Fitting a minibinder to a cyanobacterial NTF2 family protein

How can a small helical protein cover a greasy surface without stranding the polar groups around it? This site, on a nuclear transport factor 2 family protein from Cyanophyceae, mixes aromatic and aliphatic side chains with exposed backbone and acidic residues. Burying the former is generally favorable, while burying the latter costs energy unless a partner replaces the lost water.

The target sequence: MVPKDMLEHTTVSIEGVDNATVIRYMDDMNANDFDALIELFAPDGAMHPPFQKPIVGKEAILQFLQEDCKNLKVVPESGVEEPAEEGFEQFRVKGKVYSPWLNAWVNVAWRFSLNLEGKISLVAIEVIASPKELLKFVS

The starting binder, 74 residues long: SERAFRAALKVLFSPDKDARKLLKKLVRKQLKGKLSEEILEEEVEKFRKKNKDDPDAEEYAADLKEYGRELMAQ

Backbone model:
């Protein structure tokens, strides 16, 4: 097994976004280090997975990560900082996620809202797929 | 329609294996020209009966019915 510190070669680089919290979210997700990942969230932070209601609070989010995100691979590619309400930073990041359930790469967008302490207040995930891609996934 | 397509995506990304299997079955039947309203209702009802103890099954059944009707309307 490759030691965890040797996995830093897989540290993500996101064109247009150098925010430490966003980068650590992706790295911790890829490492399946959900204990580290949950520390990036504000105490009342939320995760909004595709097609589900938001999951609010670190305990609920950690359970979701452990049950539904194991062995996902995330490849963020590019992003931008977006206008945000006073007291927040907002980033939109596009990239790909490998889904073990589909055995396929899926295009996604993440939207991160960070508070003044740099903690995640909300991360919403949107699937970007066409009707043609849907048919490919189910054939 | 956009709503029907998003309903299919919701099923596809759900943890429910039976719902995903039914989605695949409906698409395959439509591609073979074998999907009808009667077959759609029959398959969705089979899914409901098999999954009567799952609190999410009614929502998936509605999603699959909506998408099946969209497939036939093509």
């Amino acid at each position: 097994m490759v030691p965890k510190d040797m996995l830093e070669h897989t540290t993500v680089s996101i064109e247009g976004v150098d925010n430490a919290t966003v980068i650590r979210y992706m790295d911790d997700m890829n490492a399946n280090d959900f204990d580290a990942l949950i520390e990036l969230f504000a105490p009342d932070g939320a995760m909004h997975p595709p097609f589900q209601k938001p999951i609010v609070g670190k305990e609920a989010i950690l359970q979701f990560l452990q049950e539904d995100c194991k062995n996902l691979k995330v490849v963020p590619e590019s992003g931008v900082e977006e206008p945000a309400e006073e007291g927040f930073e907002q980033f939109r990041v596009k990239g790909k996620v490998y889904s073990p359930w589909l055995n396929a790469w899926v295009n996604v967008a993440w939207r991160f809202s960070l508070n003044l302490e740099g903690k995640i207040s909300l991360v919403a995930i949107e699937v970007i797929a066409s009707p043609k891609e849907l048919l490919k996934f189910v054939s | 329609s956009e709503r029907a397509f998003r309903a299919a995506l919701k099923v596809l990304f759900s943890p429910d294996k039976d719902a995903r299997k039914l989605l695949k079955k409906l698409v395959r039947k439509q591609l073979k020209g074998k999907l009808s309203e009667e077959i759609l209702e029959e398959e969705v009802e089979k899914f409901r009966k098999k999954n009567k103890d799952d609190p999410d099954a009614e929502e998936y059944a509605a999603d699959l019915k909506e998408y099946g009707r969209e497939l036939m309307a093509q």

All structures and outcomes here are predicted by a model, and none is measured. Each trial mutates the baseline, the best binder so far, which begins as the starting design.

Q: Binder A8, in helix 1, rests against target L134, and R28, in helix 2, grazes target V138. What do A8S and R28N do?

A: Predicted affinity falls sharply, and the baseline stays. The model cannot place the variant with confidence. A hydroxyl may be unwelcome beside leucine, but either mutation could be responsible.

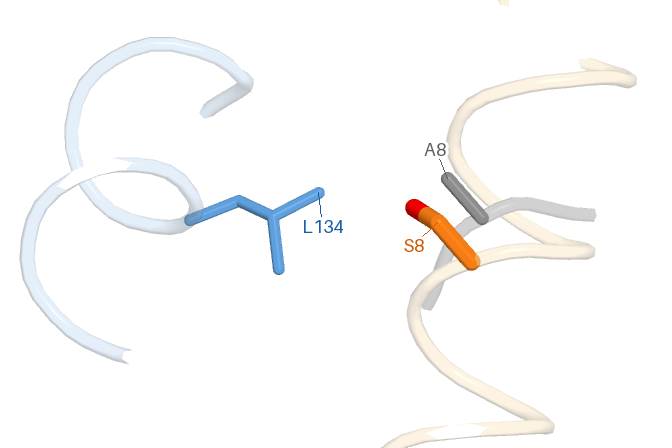
A8S beside target L134, with the old side chain gray, the new one orange and the target blue. In every panel, a dashed line is a polar contact in that particular model; some don't hold up in repeat predictions, and the text doesn't count them.

Q: What about F13H with Y67F? F13, in helix 1, nestles among target F51, L102, V106 and V127, while Y67, in helix 4, touches target L134.

A: The pair is predicted to weaken binding greatly and is dropped. No reliable pose emerges. Polar histidine probably suits that hydrophobic cluster poorly, though the lost tyrosine hydroxyl may also matter.

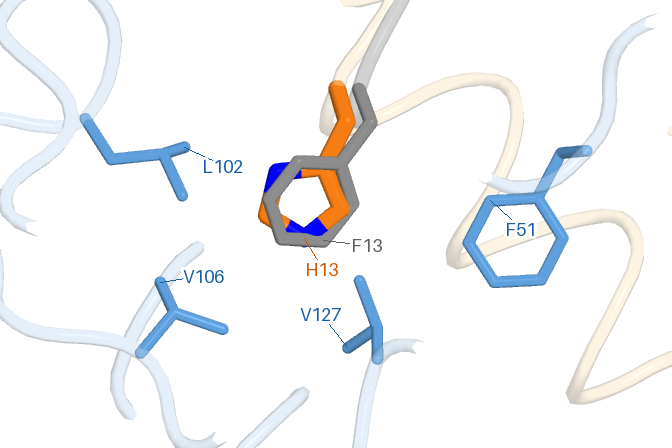
F13H, overlaid on the baseline's pose, with target F51, L102, V106 and V127.

Q: In helix 2, R20 brushes target W101 and K24 lies against target V138. How do R20V and K24M fare?

A: They bring a large predicted loss and are set aside. The variant's placement is uncertain, so contacts offer no explanation. Both mutations remove a positive charge, and valine also favors helices less than arginine does.

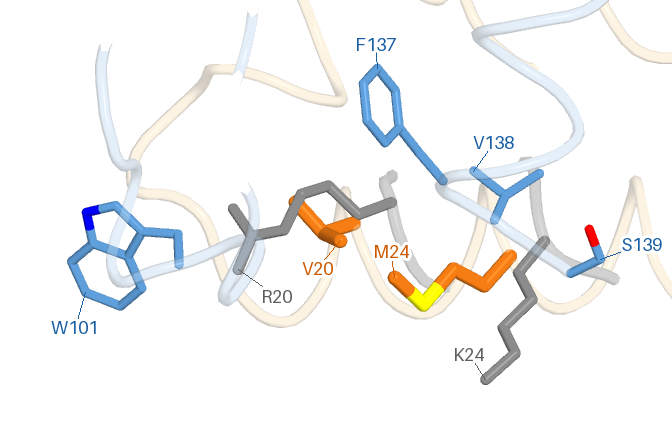
R20V and K24M near target W101, F137, V138 and S139.

Q: F5, in helix 1, covers target A129, S130, P131 and L134, the last shared with binder Y67. What follows from F5H and Y67Q?

A: Predicted affinity decreases, leaving the baseline unchanged. There is no dependable pose to inspect. Making both neighbors of L134 more polar may leave it poorly covered, but their effects cannot be separated.

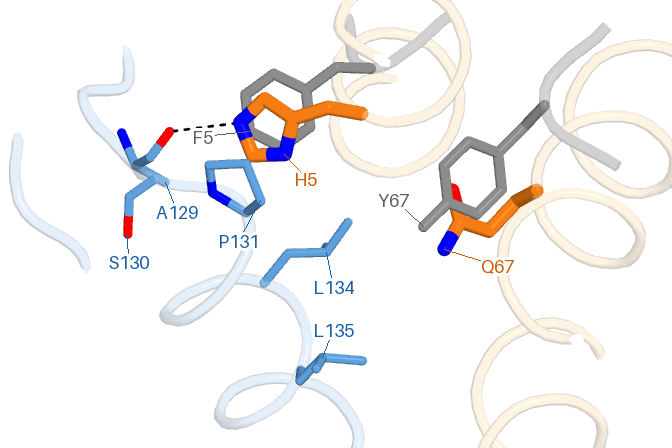
F5H and Y67Q with target A129, S130, P131, L134 and L135.

Q: Suppose F5R replaces that same ring, while P15R replaces a loop proline that touches target W101?

A: This combination is predicted to diminish binding severely, and it is discarded. The model settles on no trustworthy arrangement. Either a charge on the patch that F5 covers or an altered loop could be the cause.

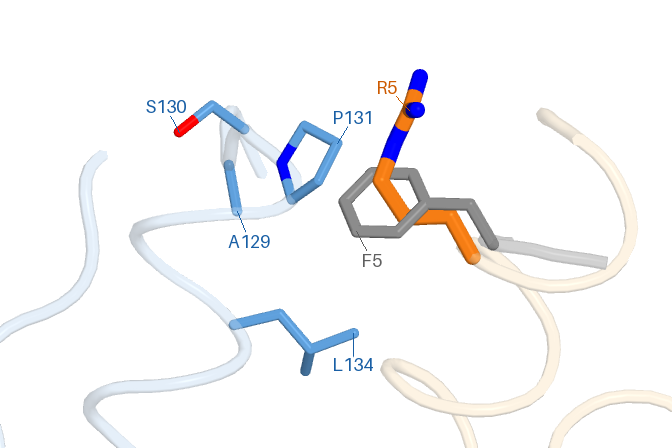
F5R beside target A129, S130, P131 and L134.

Q: A8 leans on target L134, whereas binder G68, in helix 4, has no lasting target contact. What comes of A8G with G68L?

A: Predicted affinity rises, and both mutations enter the baseline. G8 only skims L134 and L68 has no steady contact, but binder R28 now meets target S139 and binder L71 meets target L135. Trading bulk between the helices may reseat them, or leucine may stabilize helix 4; neither mutation is tested alone.

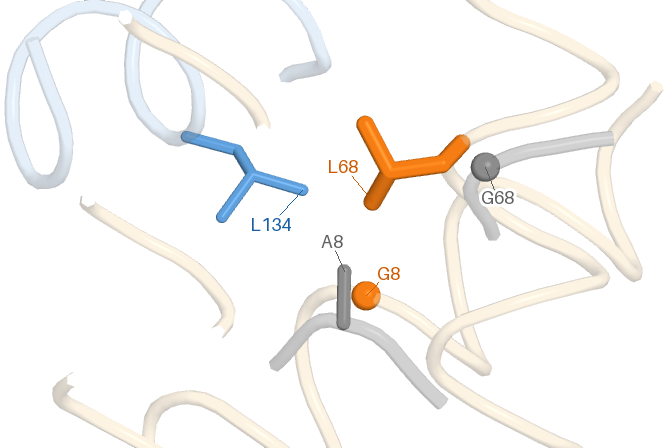
A8G and G68L, shown with target L134.

Q: In this baseline, loop residue P15 only grazes target Q52. What does P15R do by itself?

A: It is predicted to strengthen binding and is carried forward. R15 lies against target Q52, F64 and D68 and forms salt bridges with target E67 and D68, while the backbone of binder F13 gains a hydrogen bond to Q52. A long, positive side chain evidently reaches an acidic patch that proline cannot. The earlier loss with P15R may therefore reflect F5R or the older baseline.

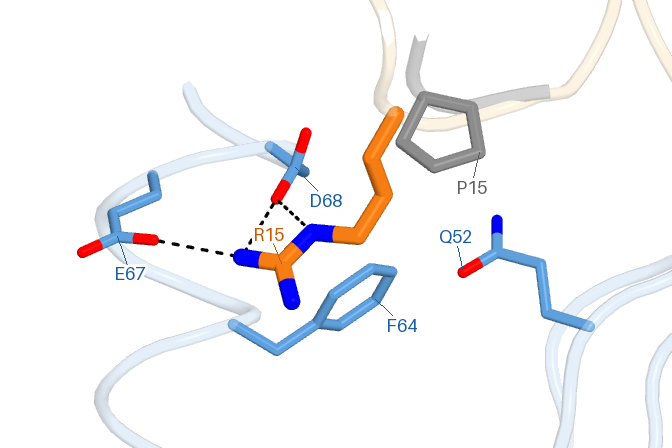
P15R with target Q52, F64, E67 and D68.

Q: Binder K52 sits in a loop and makes no consistent target contact. Does K52P matter?

A: Predicted affinity is essentially unchanged, and the baseline keeps lysine. Proline also stays clear of the target, which probably explains the tolerance.

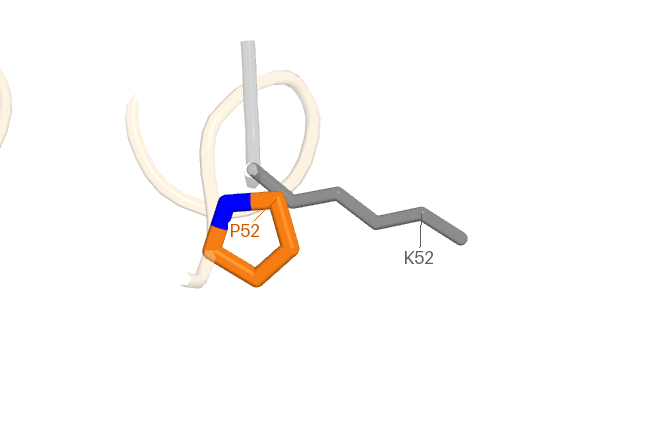
K52P, with no target residue near enough to draw.

Q: R6, in helix 1, lightly touches target F51, and R20 now rests on target W101. How about R6F and R20K?

A: Predicted affinity decreases steeply, so neither is kept. F6 sits against F51 and K20 still meets W101, so the contacts do not explain the result. Arginine's flat, charged tip might suit tryptophan better than lysine's does, but R6F could equally be responsible.

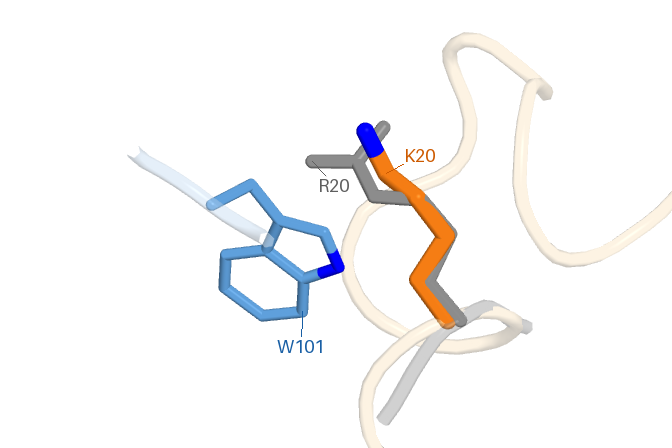
R20K next to target W101.

Q: F5 still spans target A129, S130, P131 and L134. What happens with F5L alone?

A: The result is a large predicted loss, and F5 stays. L5 instead touches target P131, K132 and L135. Binder L9 and L12 shift toward L135, L12 loses target L134 and F137, and binder K10 loses target F51. Hydrophobicity alone seems insufficient: a flat ring here may keep helix 1 in position.

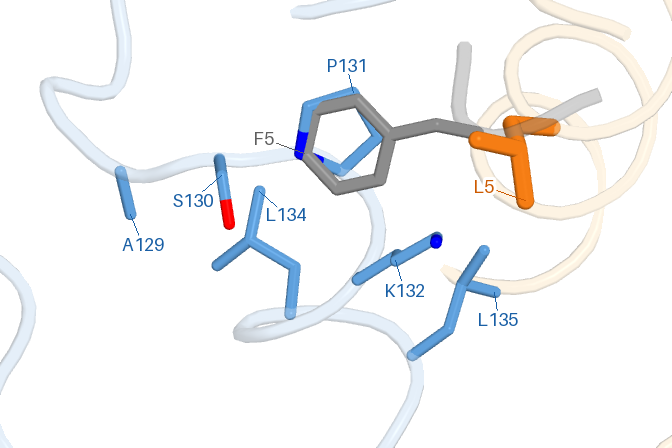
F5L with target A129, S130, P131, K132, L134 and L135.

Q: What if F5Y changes the ring on that patch, together with R69K at a helix 4 position lacking steady target contact?

A: The pair is predicted to weaken binding and is not retained. Y5 preserves the ring's contacts and adds hydrogen bonds to the backbone of target A129 and S130, while K69 stays off the target. These contacts leave the loss unexplained; burying the hydroxyl may be costly, or R69 may support the binder's fold.

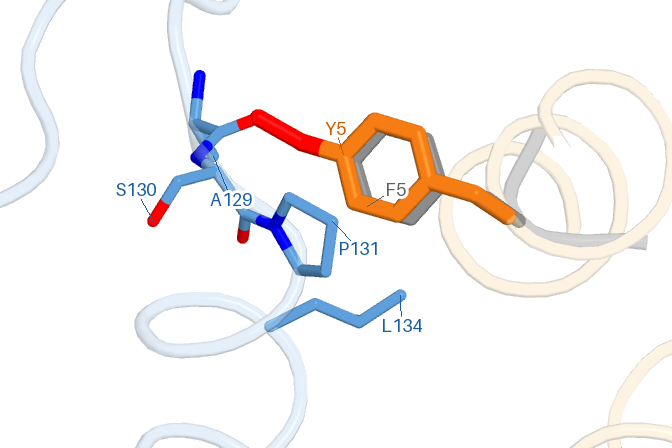
F5Y against target A129, S130, P131 and L134.

Q: Binder L31, in helix 2, contacts target S139. How does L31K fare alongside F5R, which replaces the ring over target P131 and L134?

A: Predicted affinity falls a long way, and the baseline stands. K31 scarcely reaches S139, and R5 moves to target P131, K132 and L135. Binder L12 loses target L134 and F137, and binder F13 loses target V106. The resemblance to F5L suggests that helix 1 slips without a ring, though L31K may contribute.

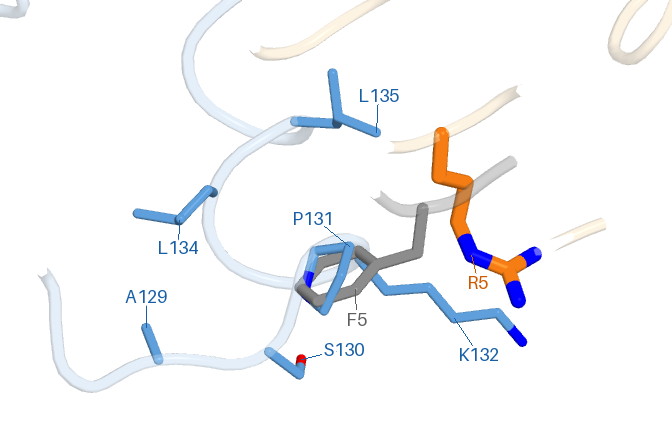
F5R with target A129, S130, P131, K132, L134 and L135.

Q: And F5H, on the same patch from target A129 to L134, with D16N at a loop position that has no regular target contact?

A: Together they are predicted to boost binding, and they become the baseline. H5 hydrogen bonds to the A129 backbone and keeps S130, P131 and L134, while binder R6 settles against target F51. Histidine may offer a polar partner in a more compact ring than tyrosine. N16 has no steady contact, but removing a negative charge near the target's acidic patch could help. The earlier loss with F5H involved Y67Q and another baseline, so the credit remains uncertain.

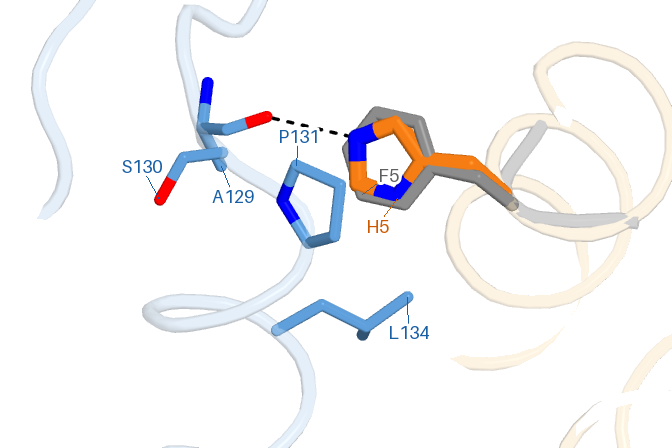
F5H beside target A129, S130, P131 and L134.

Q: L9, in helix 1, touches target F51 and L134, and R15 pairs with target E67 and D68. What do L9I and R15M do?

A: They are predicted to diminish binding greatly and are left behind. I9 keeps its contacts and adds target V127, but M15 only brushes Q52 and D68. Binder F13 loses F51 and its hydrogen bond to Q52, and binder L12 loses target W101. The missing salt bridges are a likely cause, although isoleucine's branching may also disturb the fit.

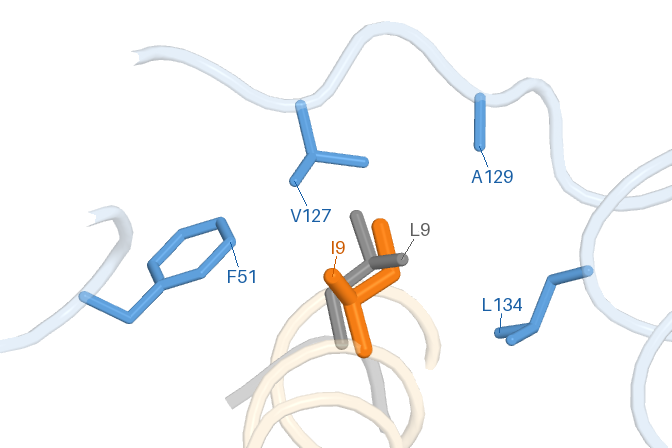
L9I with target F51, V127, A129 and L134.

Q: R20 lies on target W101, and L71, in helix 4, on target L135. What is the effect of R20I and L71F?

A: Predicted affinity decreases, and the baseline holds. F71 retains L135, but I20 hardly touches W101, which binder K17 now contacts. Binder L12 loses W101, R15 loses target F64, and the F13 hydrogen bond disappears. Arginine at 20 may help seat this region, though it is never changed alone.

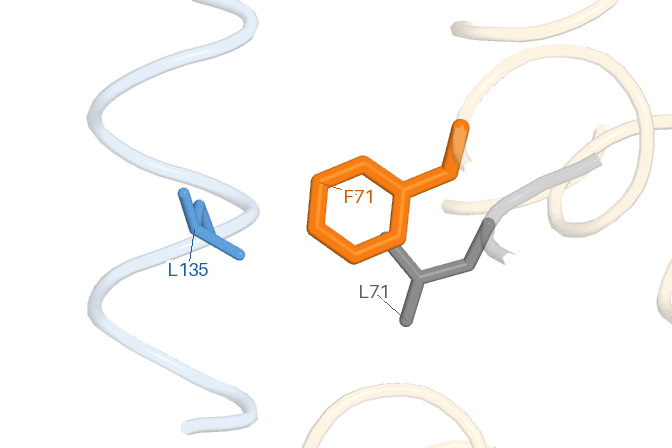
L71F next to target L135.

Q: Along helix 2, L23 meets target V138 and L31 meets target S139. How do L23Q and L31Y compare?

A: They give a predicted loss and are not adopted. Q23 still touches V138, Y31 has no stable target contact, and binder L12 and K24 both lose target W101. An amide is probably a poorer neighbor for valine, and tyrosine may not fit where leucine does.

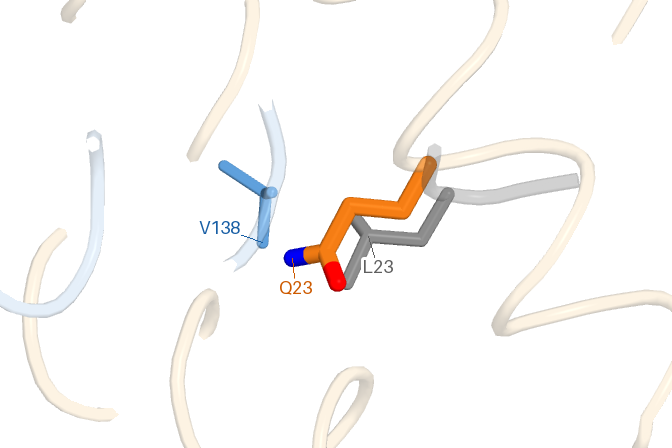
L23Q beside target V138.

Q: L9 bridges target F51 and L134, while V27, in helix 2, rests on target V138. What about L9T with V27S?

A: Predicted affinity falls markedly, so the baseline remains. T9 keeps only F51, and S27 still touches V138. The contacts of binder L12 with W101 and R15 with F64 vanish, as does the F13 hydrogen bond. Small polar side chains probably cover this hydrophobic surface poorly.

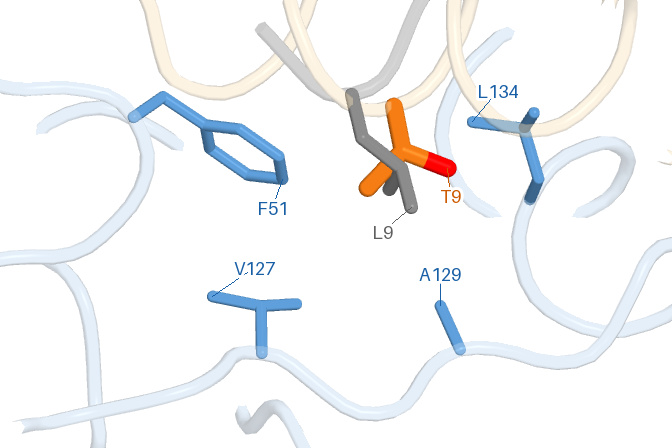
L9T with target F51, V127, A129 and L134.

Q: R28 now lies against target S139 and hydrogen bonds to its backbone, while Y67 touches target L134. What follows R28T and Y67L?

A: The pair is predicted to weaken binding considerably and is dropped. L67 keeps L134, but T28 merely skims V138 and S139. Binder L31 loses S139, and K24 loses target W101. Threonine seems too short for arginine's hydrogen bond, though losing the tyrosine ring may also count.

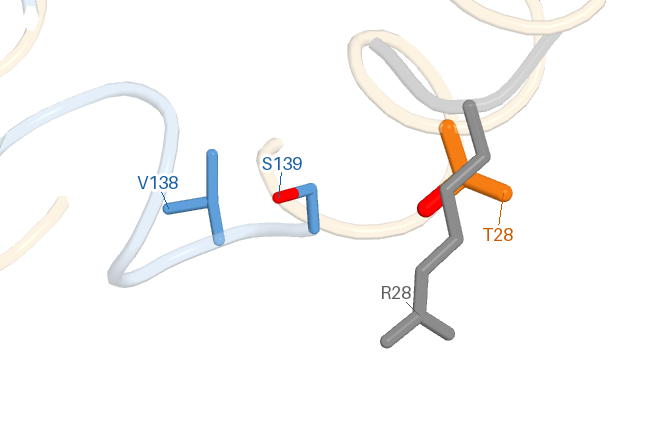
R28T near target V138 and S139.

Q: L12, in helix 1, sits among target W101, L102, L134, F137 and V138, and L71 adjoins target L135. How do L12M and L71E fare?

A: A large predicted loss leaves the baseline in place. M12 gives up W101 and F137, and E71 barely reaches L135. Binder K24 loses W101, R15 loses F64, and the F13 hydrogen bond breaks. Methionine may fill the hollow less well than branched leucine, and glutamate is an unlikely partner for L135.

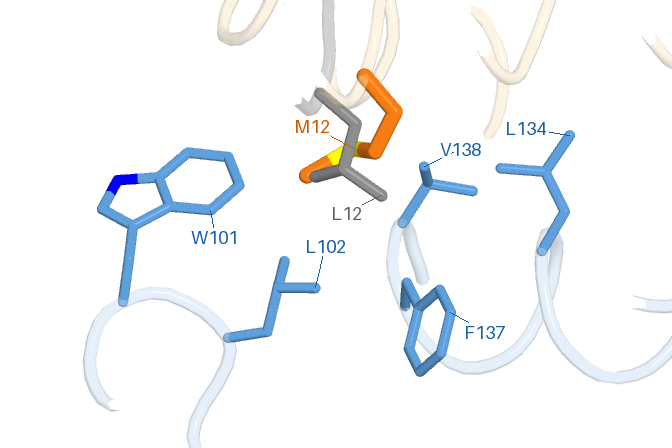
L12M among target W101, L102, L134, F137 and V138.

The best design overall carries F5H, A8G, P15R, D16N and G68L. Its predicted binding is far stronger than the starting design's, and its interface is modelled with confidence.

Its sequence: SERAHRAGLKVLFSRNKDARKLLKKLVRKQLKGKLSEEILEEEVEKFRKKNKDDPDAEEYAADLKEYLRELMAQ

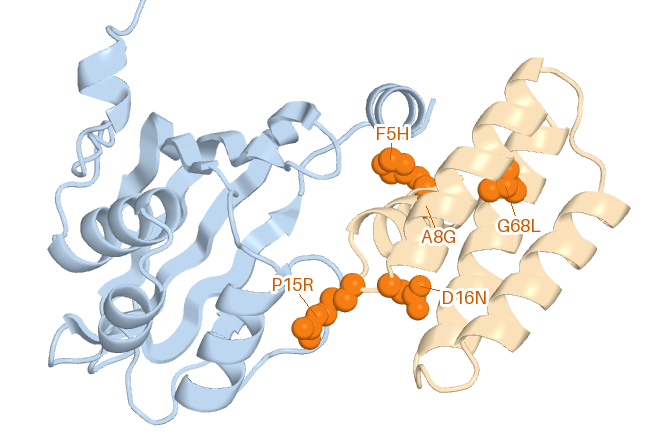
The final complex, with the target pale blue, the binder pale orange and the changed side chains as orange spheres.

What does this target want? The predictions favor a hydrophobic center on binder helix 1: leucine at 9 against target F51 and L134, leucine at 12 between target W101 and V138, and phenylalanine at 13 among target F51, L102, V106 and V127. Position 5 appears to need a ring, with histidine reaching the target's A129 backbone in the best design. Glycine at 8 is favored together with leucine at 68.

Around that center, the predictions favor arginine at 15 for target E67 and D68, the clearest single gain, and support keeping arginine at 20 for target W101 and at 28 for target S139. Binder L23 and V27 cover target V138, while Y67 and L71 cover target L134 and L135.

They discourage leucine or arginine at 5, removing the charge at 15, and polar replacements at 9, 13, 23, 27 or 71. Most of these preferences come from paired mutations, so the overall pattern is firmer than the verdict on any one residue.